# Reading an antibody interface: a VH/VL pair against an SRPBCC family protein

The target is an SRPBCC family protein from Halorhabdus.

Target sequence: MFTHEASICVGVPPGTGFAFLADPRNQVKITPGLVAVSATPPEDGFATRYQYELAGVTLSGQLTDSLRRPPTRLVRSLSGALDGTVRYRLTATGNGTRITCAMAIRVPRAVLNAVPTAVVETRVEQEVTATLSTLQSYLEH

Starting design, with each chain numbered sequentially: VH: QVQLQQPGAELVKPGASVRLSCKASGYDLTLDSAYWVRQRPGQGLQSIGGIVSFNNYTNFNERFKTKATLTVDKSSSIAYLQLNSLTSEDSAVYYCTRLSIDETGSLNFYWGQGTLVTVSA VL: DIQMTQTTSSLSASLGDRVTISCRASQDIDDDLNWYQQKPDGTVKLLIYYASKLKSGVSSRFSGSGSGTDYSLTIKNLEQEDIATYFCQQFYSPPYTFGGGTKLEIK

Backbone model:
């Protein structure tokens, strides 16, 4: 299980941050290497197909919202080739919102065979950091 | 479907170098890796090595450590295999391949059509 | 590098026969082994992955077995279309090396 958590502060209210994240097509915009095939909103959540490059392996599966508590909590579950969660927590501050992103994933053996575990650890850290940085850019511009 | 496009043939002189290309198409996904395999006439498949461009992680079959250089141009989704100091023993078909795992956990290696390299005086 | 050895380079059998092709790894590869069929035209097809898992769309006449360092591909009820060379490949550790191949001919 590979995990990483990071936070940023953004100058918008929690509801604005949540509304952006609530559309999984925006998850694609903020996460490098992620490709959405299509998104059709079900009545009580989104399901989106993903394709992702990790350690020289193309990984496919489904991204499904397993928790939506606007404006403060959103959990996305990954199934298929990857297994795990992307968890967002949005907390109001005096100047806007603190957004915490926590990623926890299990990768297939073929990924662990291809590269040292440290390479996967670094990639997960960079994905969380890049996701938050790009999210801030979209929200503040 | 992802497809791997390779040029059909290259004719080169002994002692020269050649750079073989492998272009991914069919998705907007950036190619960040490739695994290369060669097959000499009448012989088996030989793994050359692979590159994962994240942190420039490469791996080589010991036979090819000084013979081959691997790169990826992510902006164009092209992987390259450069072969140096060519001899007639390097005449072969060179395949690029990619590993994938689908949503059912099924594993696949996608193969390009191969490039025939002929080394002749 | 992990060496993969197929000691039988060619094998001749009759239609309807059952054949077994062996593959040995130079170390334990924990079932991270593929079997490929290469037709005379050069086309390469994955038959078996993870030592024993049949690829979707591949005939159930093919099966894989073994563990550790010793692996086998079994083909039952041989058909004319099974004329090919069969390769094992490990994907336990890069570089993902191949066996030398076993050429199957039908008498």
């Amino acid at each position: 299980m590979f995990t990483h958590e990071a936070s940023i502060c953004v100058g918008v209210p929690p509801g604005t941050g949540f509304a952006f994240l609530a559309d999984p097509r925006n998850q694609v915009k903020i996460t490098p290497g992620l490709v959405a095939v299509s998104a059709t909103p079900p009545e009580d959540g989104f399901a989106t197909r993903y394709q992702y490059e990790l350690a020289g392996v193309t990984l496919s599966g489904q991204l499904t919202d397993s928790l939506r508590r606007p404006p403060t909590r959103l959990v996305r579950s990954l199934s298929g080739a990857l297994d795990g969660t992307v968890r967002y927590r949005l907390t109001a501050t005096g100047n806007g919102t603190r957004i915490t992103c926590a990623m926890a994933i299990r990768v297939p053996r073929a990924v662990l065979n291809a590269v040292p575990t440290a390479v996967v650890e670094t990639r997960v850290e960079q994905e969380v950091t890049a996701t938050l940085s790009t999210l801030q850019s979209y929200l503040e511009h | 479907q992802v497809q791997l496009q390779q040029p059909g043939a290259e004719l080169v002189k002994p002692g020269a170098s050649v750079r073989l290309s492998c272009k991914a198409s069919g998705y907007d996904l950036t190619l960040d890796s490739a695994y290369w395999v060669r097959q000499r006439p009448g012989q088996g498949l030989q793994s050359i090595g692979g590159i994962v461009s994240f942190n420039n992680y490469t791996n080589f079959n010991e036979r090819f450590k000084t013979k081959a250089t691997l790169t990826v141009d992510k902006s164009s989704s092209i992987a390259y295999l450069q072969l140096n100091s060519l001899t007639s023993e390097d005449s072969a078909v060179y395949y690029c391949t990619r590993l994938s795992i689908d949503e059912t956990g099924s594993l696949n290696f996608y193969w390009g059509q191969g490039t025939l390299v002929t080394v002749s005086a | 590098d992990i060496q993969m050895t197929q000691t039988t380079s060619s094998l001749s059998a009759s239609l309807g026969d059952r054949v077994t092709i062996s593959c040995r790894a130079s170390q334990d590869i924990d079932d991270d082994l593929n079997w490929y069929q290469q037709k005379p035209d050069g086309t390469v097809k994955l038959l078996i992955y993870y030592a024993s898992k049949l690829k979707s769309g591949v005939s159930s006449r093919f099966s894989g077995s073994g563990s550790g360092t010793d692996y086998s591909l079994t083909i039952k009820n041989l058909e004319q279309e099974d004329i090919a060379t069969y390769f094992c490949q490990q994907f336990y550790s890069p570089p993902y090396t191949f066996g030398g191949g076993t050429k199957l001919e039908i008498k």

No affinity was measured for any design here: the structures and the binding verdicts alike are computed predictions.

## 1. VH S33H + Y57F

The first variant changed two heavy-chain residues. S33, in CDR-H1, lay against the target's G56 and hydrogen-bonded to that residue's backbone. Y57, in CDR-H2, rested on V115 and P116 of the target. The swaps put a larger, ring-bearing histidine at 33 and removed only the hydroxyl at 57.

The pair was predicted to be severely damaging, and the starting design stayed as the reference. The variant could not be placed with confidence, so its new contacts cannot be read. Histidine's extra bulk beside G56 may be part of the problem, but this variant does not separate the two swaps.

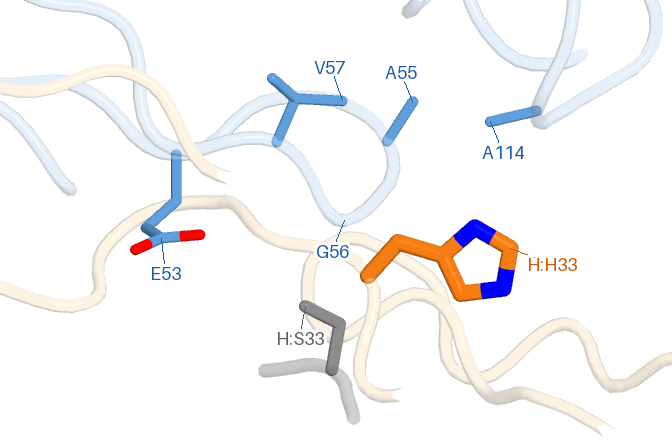
VH S33H, with the variant laid onto the earlier design's pose, near target residues E53, A55, G56, V57 and A114; the old side chain is gray, the new one orange and the target blue. Each close-up shows one of several predicted models, with close polar atoms joined by dashes; a bond that most other predictions lack is treated as absent in the text.

## 2. VH D28K + VL Y92K

Here each chain received a lysine. VH D28, in CDR-H1, had no steady contact with the target. VL Y92, in CDR-L3, only grazed the target's N113.

The modelled interface improved, and both swaps were carried into the reference. The new contacts were modest: K28 lightly met V35 and A36 of the target, while K92 kept the same slight touch on N113. These contacts hardly account for the gain. Losing the negative charge at VH 28 may have helped, but the contribution of each lysine remains unknown.

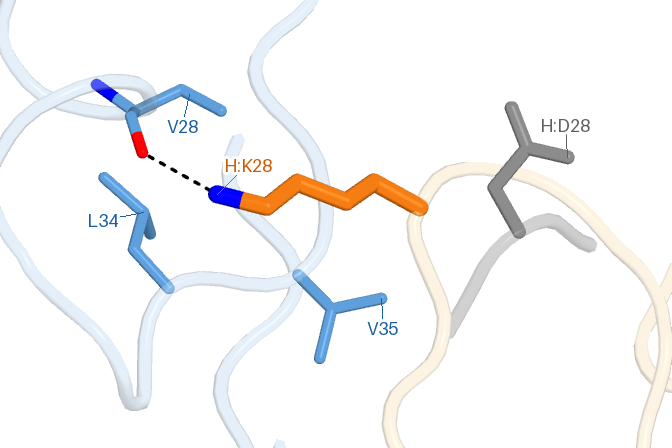
VH D28K near target residues V28, L34 and V35.

## 3. VH L99I + VL Y96L

VH L99 sits in CDR-H3, where its side chain lay against the target's V57 and its backbone paired with that of T58. VL Y96, in CDR-L3, made slight contact with A110, N113 and A114 on the target. Isoleucine and leucine, respectively, took their places.

The predicted effect was close to neutral, so the reference was unchanged. I99 kept both the V57 contact and the backbone pairing with T58, whereas L96 lost its steady contact with the target. Isoleucine resembles leucine in size and greasiness, which probably explains why the contacts at 99 survived.

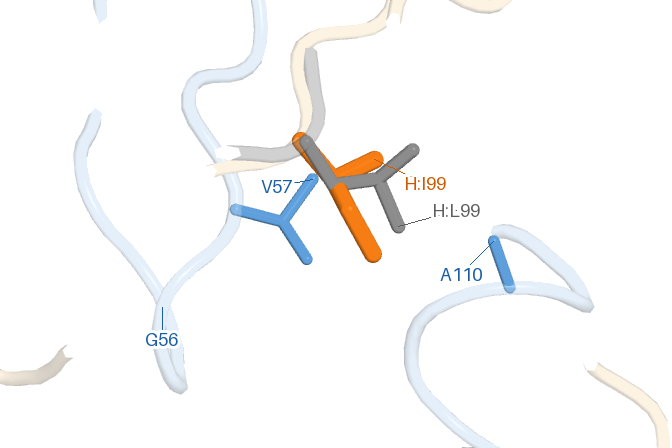
VH L99I near target residues G56, V57 and A110.

## 4. VH L29Y + V52L

Both swaps fell in the heavy chain. L29, in CDR-H1, leaned on the target's V35. V52, in CDR-H2, sat against A55 and V115. The variant placed a larger aromatic residue at 29 and a slightly longer aliphatic one at 52.

This pair was predicted to be tolerated, with no clear gain or loss, and was not carried forward. Y29 still covered V35 and also reached E53 of the target; L52 stayed on A55 but gave up V115. The gain at one position may have offset the loss at the other, though the pair cannot show this directly.

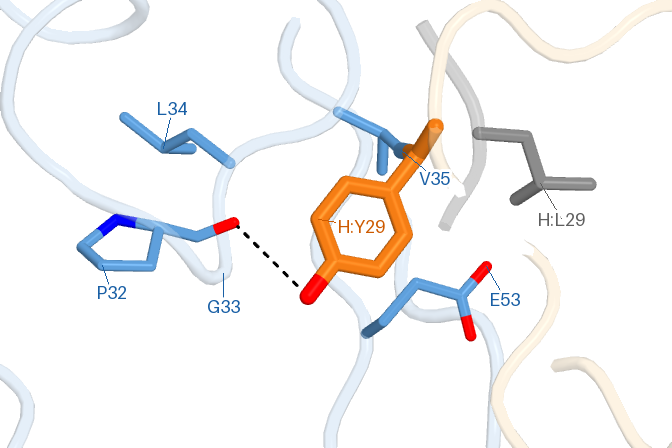
VH L29Y near target residues P32, G33, L34, V35 and E53.

## 5. VH K28L

This single swap revisited position 28 in CDR-H1. In the reference, K28 made only light contact with the target's V35 and A36. Leucine exchanged its positive charge for an uncharged, apolar side chain.

Predicted binding was about the same, and K28 remained in the reference. L28 touched V35 lightly and no longer met A36. With so little contact on either side of the swap, the result suggests that a positive charge at 28 is not essential.

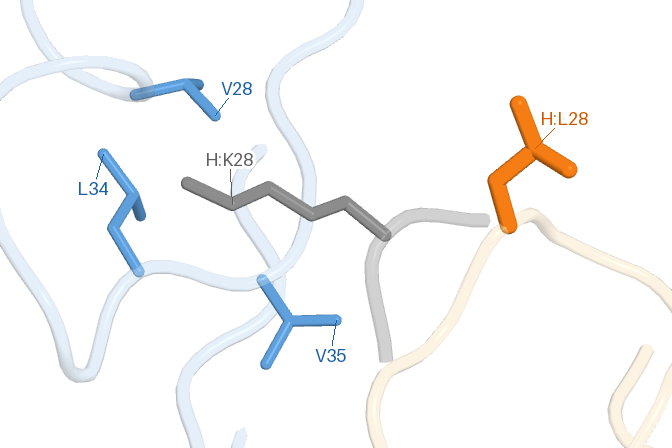
VH K28L near target residues V28, L34 and V35.

## 6. VH L99F + S100K

Two neighbors in CDR-H3 changed together. L99 lay against V57 of the target and paired through its backbone with T58; S100 rested on T58. Both replacements, phenylalanine and lysine, are larger than the residues they displaced.

The variant was predicted to bind worse, and the reference stood. Yet F99 preserved the V57 contact and the backbone pairing, K100 still met T58, and VL F91 gained a contact with the target's A110. The listed contacts therefore do not explain the loss. Added bulk in this part of the loop is one possible cause, but the variant cannot say which swap mattered more.

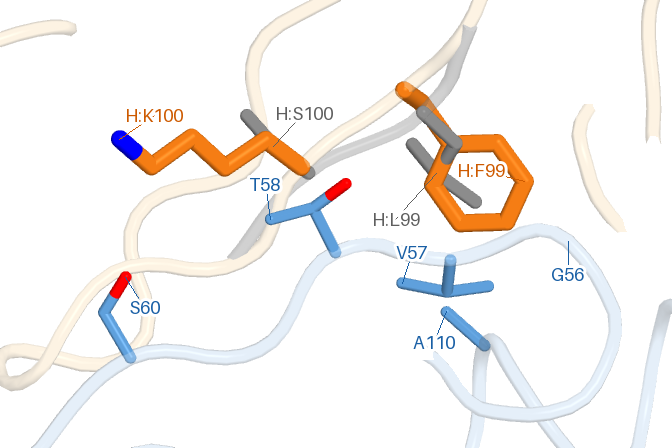
VH L99F and S100K near target residues G56, V57, T58, S60 and A110.

## 7. VH S33L

Position 33 in CDR-H1 was now changed alone. S33 in the reference touched the target's G56 and hydrogen-bonded to its backbone. Leucine is bulkier than serine and has no polar group in its side chain.

The modelled interface deteriorated sharply, and S33 was kept. L33 remained against G56, but the hydrogen bond was gone. Since contact with G56 persisted, simple loss of touch is not the answer; the added bulk at this close-fitting spot is a likely reason.

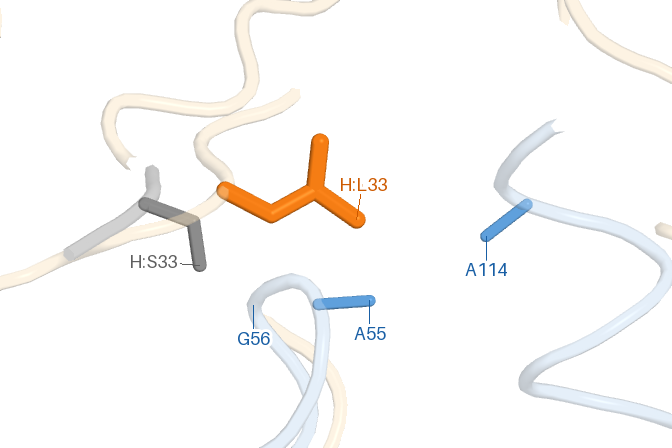
VH S33L near target residues A55, G56 and A114.

## 8. VH T30N + N59Y

T30, in CDR-H1, brushed the target's V35 and E53. N59, in CDR-H2, had a similarly slight contact with A114. Asparagine replaced the first and tyrosine the second.

The change was predicted to be tolerated without a clear benefit, and neither swap entered the reference. N30 and Y59 had no steady target contacts of their own. Elsewhere, VH K28 hydrogen-bonded to the backbone of the target's L34, and VL Y50 came to rest on R109. The contacts at 30 and 59 had been marginal from the outset, which fits the small effect.

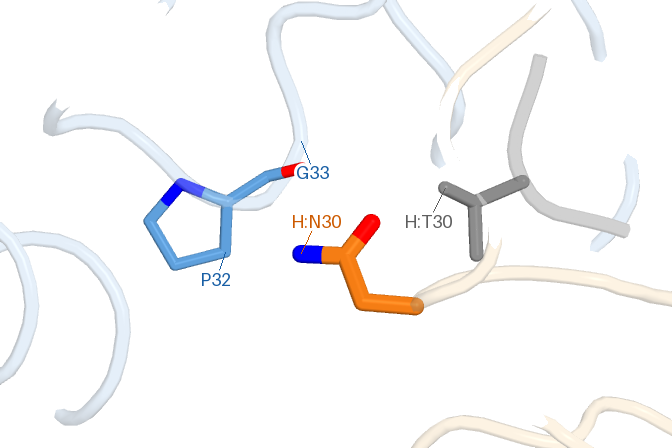
VH T30N, with the old binder laid onto the new pose, near target residues P32 and G33.

## 9. VL P94V

This variant carried one light-chain swap. P94, in CDR-L3, sat against A114, a small residue in a target helix. Valine is also compact and apolar, but lacks proline's ring.

The swap was predicted to be advantageous, and V94 joined the reference. It held the contact with A114, while VH Y57 gained V119 and VH L99 gained A110 on the target. A backbone hydrogen bond between VH E103 and the target's S60 was lost. The extra apolar contacts in the heavy chain may account for the gain better than anything at position 94 itself.

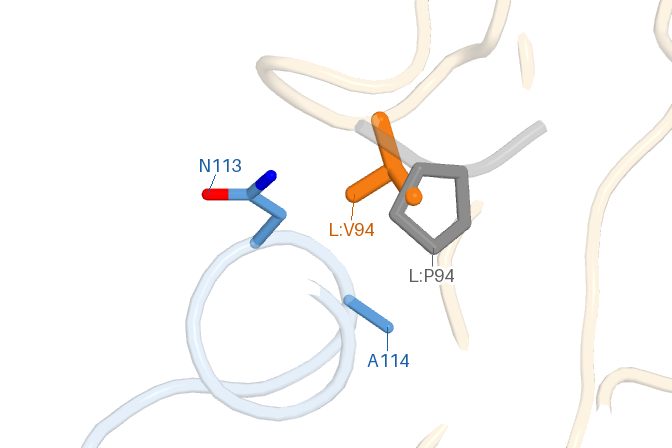
VL P94V near target residues N113 and A114.

## 10. VH L99S

L99 was tested by itself in CDR-H3. In the updated reference, it touched V57 and A110 of the target, and its backbone still paired with T58. Serine is smaller and polar.

The swap was predicted to impair binding severely, so leucine stayed. No reliable placement was obtained for the variant, and the fate of the individual contacts is unknown. A likely reason is that serine offers too little apolar surface to V57 and A110.

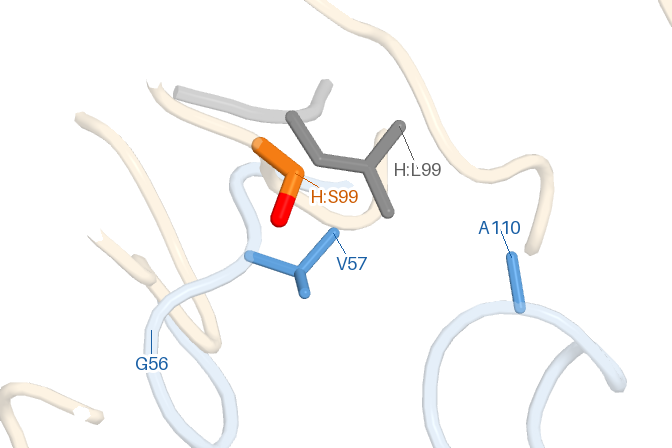
VH L99S, with the variant laid onto the earlier design's pose, near target residues G56, V57 and A110.

## 11. VH L29G + VL D32L

VH L29, in CDR-H1, now lay against the target's V35, E53 and T58. VL D32, in CDR-L1, formed a salt bridge with R109 and a hydrogen bond to N113. Glycine removed the side chain at the first position; leucine removed the charge at the second.

The predicted effect was strongly negative, and both original residues were retained. G29 kept only a slight touch on V35. L32 still lay against R109, but without the salt bridge or the hydrogen bond to N113, and VH L99 lost A110. Loss of a charge partner for R109 and of apolar surface at 29 could each have contributed; the variant does not divide the blame.

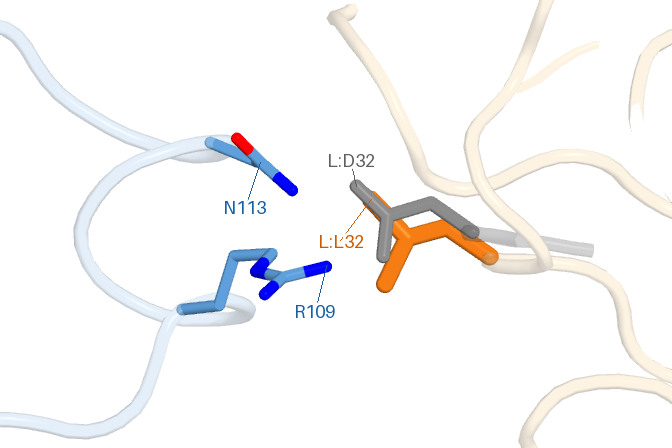
VL D32L near target residues R109 and N113.

## 12. VH L99N + VL Y50F

VH L99 again contributed contacts with the target's V57 and A110, plus backbone pairing with T58. VL Y50, in CDR-L2, lightly met R109 and A110. The variant introduced polar asparagine in the heavy chain and removed a hydroxyl in the light chain.

It was predicted to bind far worse, leaving the reference as it was. Neither new residue could be positioned confidently. Asparagine's polarity is poorly suited to the apolar surroundings of VH 99 and may explain much of the loss, although the contribution of Y50F was not isolated.

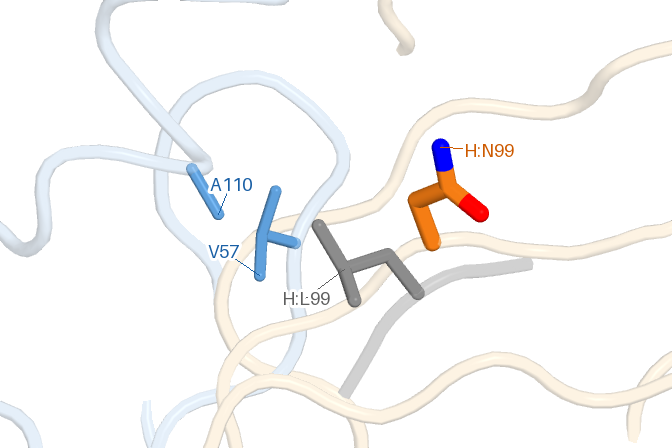
VH L99N, with the variant laid onto the earlier design's pose, near target residues V57 and A110.

## 13. VH N59I + I101L

N59, in CDR-H2, grazed the target's A114. I101, in CDR-H3, met V57, L59, A81 and P108, while its backbone paired with T58 and S60. Both incoming side chains were aliphatic.

The modelled interface deteriorated greatly, and neither swap was kept. I59 had the same faint contact as N59. L101 preserved the backbone pairing but touched only L59 and P108. VH S33 also lost its contact with G56, and VH L99 lost A110, even as VH E103 regained its backbone bond with S60 and contacted G61. Leucine's different shape may suit the pocket around 101 less well, but the paired swap leaves that uncertain.

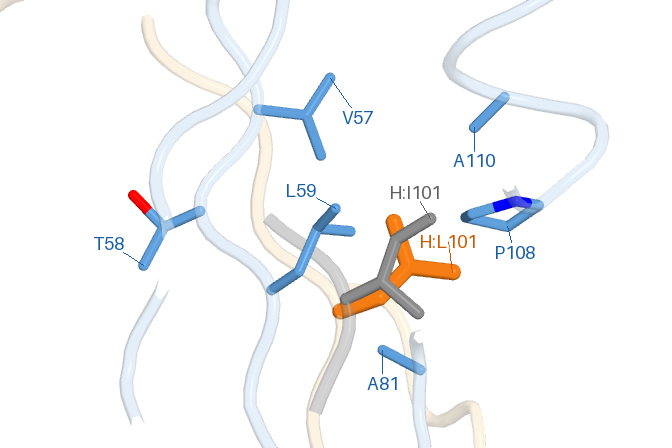
VH I101L near target residues V57, T58, L59, A81, P108 and A110.

## 14. VH S33G + VL D30S

VH S33 still lay against the target's G56 and hydrogen-bonded to its backbone. VL D30, in CDR-L1, only brushed R109 in this reference. Glycine reduced position 33 to its minimum size, and serine removed the negative charge at VL 30.

The variant was predicted to bind better, and both swaps entered the reference. G33 and S30 made only slight contacts with G56 and R109. Around them, VH D32 gained a hydrogen bond to the backbone of G56, and VH R98 gained contacts with G56 and V57, while VH V52 lost G56. The smaller residue at 33 may have given these neighbors more room, though the effect of D30S was not separated.

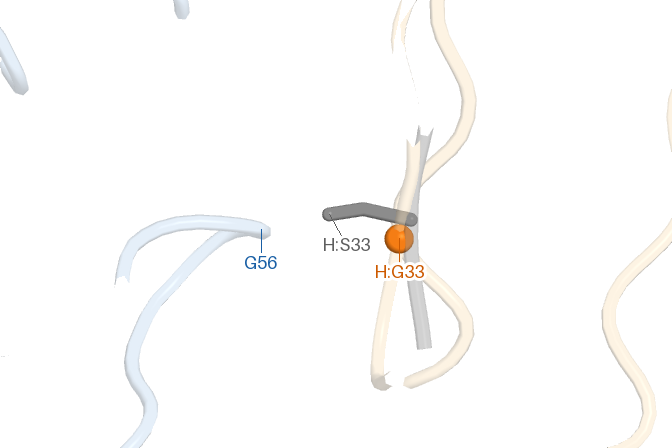
VH S33G near target residue G56.

## 15. VH Y57F + VL S93N

VH Y57, in CDR-H2, covered V115, P116 and V119 of the target. VL S93, in CDR-L3, touched N113 faintly. Phenylalanine and asparagine replaced them.

Predicted binding was essentially unchanged, so the swaps were not adopted. F57 kept all three contacts, and N93 still grazed N113. VH N59 gained a hydrogen bond to the backbone of A114, without a clear overall benefit. The aromatic ring at 57 appears to matter more than its hydroxyl.

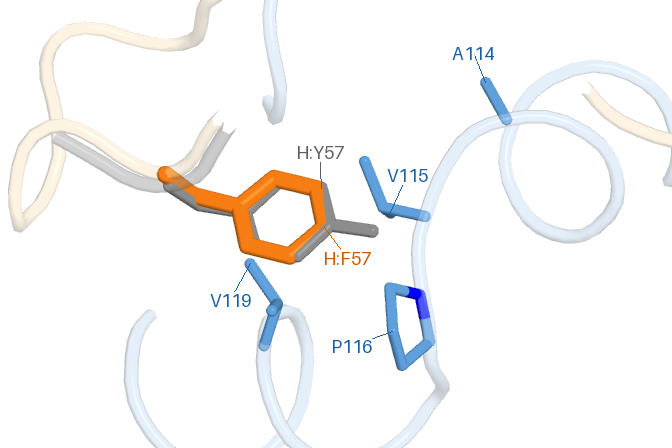
VH Y57F near target residues A114, V115, P116 and V119.

## The final design

The best design was the reference established by VH S33G + VL D30S. It also carries VH D28K, VL Y92K and VL P94V, and is predicted to bind far better than the starting design.

Final design: VH: QVQLQQPGAELVKPGASVRLSCKASGYKLTLDGAYWVRQRPGQGLQSIGGIVSFNNYTNFNERFKTKATLTVDKSSSIAYLQLNSLTSEDSAVYYCTRLSIDETGSLNFYWGQGTLVTVSA VL: DIQMTQTTSSLSASLGDRVTISCRASQDISDDLNWYQQKPDGTVKLLIYYASKLKSGVSSRFSGSGSGTDYSLTIKNLEQEDIATYFCQQFKSVPYTFGGGTKLEIK

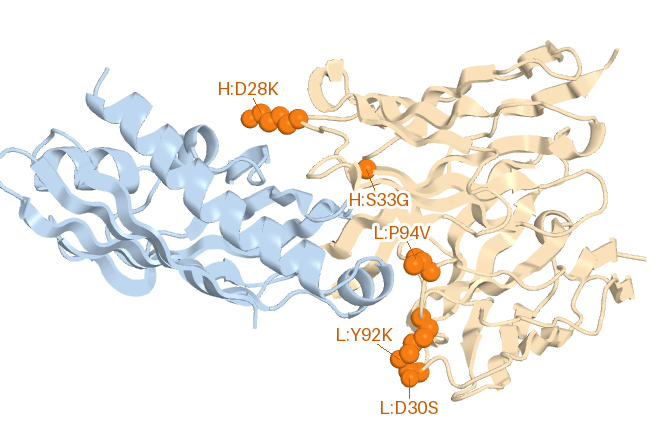
The whole final complex, with the target pale blue, the binder pale orange and the side chains that differ from the start shown as orange spheres.

## What this target wants from a binder

The predictions favor an apolar CDR-H3 core. At VH 99, leucine or isoleucine suits V57, whereas serine alone was strongly damaging; asparagine and phenylalanine also fared poorly, but in paired variants. Isoleucine at VH 101 is the safer choice against V57, L59, A81 and P108, with its leucine result clouded by a second swap.

At VH 33, beside G56, small is favored: leucine alone was damaging, histidine failed in a pair, and glycine appeared in an improved one. An aromatic ring at VH 57 suits V115, P116 and V119, with or without a hydroxyl. VH 29 seems to want a side chain with apolar surface, since tyrosine was tolerated and glycine was not, again in pairs.

Charge matters at the edges. VL D32 faces R109 and is best kept acidic, though its loss was tested only alongside another swap. VH R98 and E103 pair with E53 and R49; they were never varied, so their value is inferred from contacts alone. VH 28 accepts lysine or leucine, and valine is favored over proline at VL 94. Above all, the predictions advise against bulk at VH 33 and small polar residues at VH 99.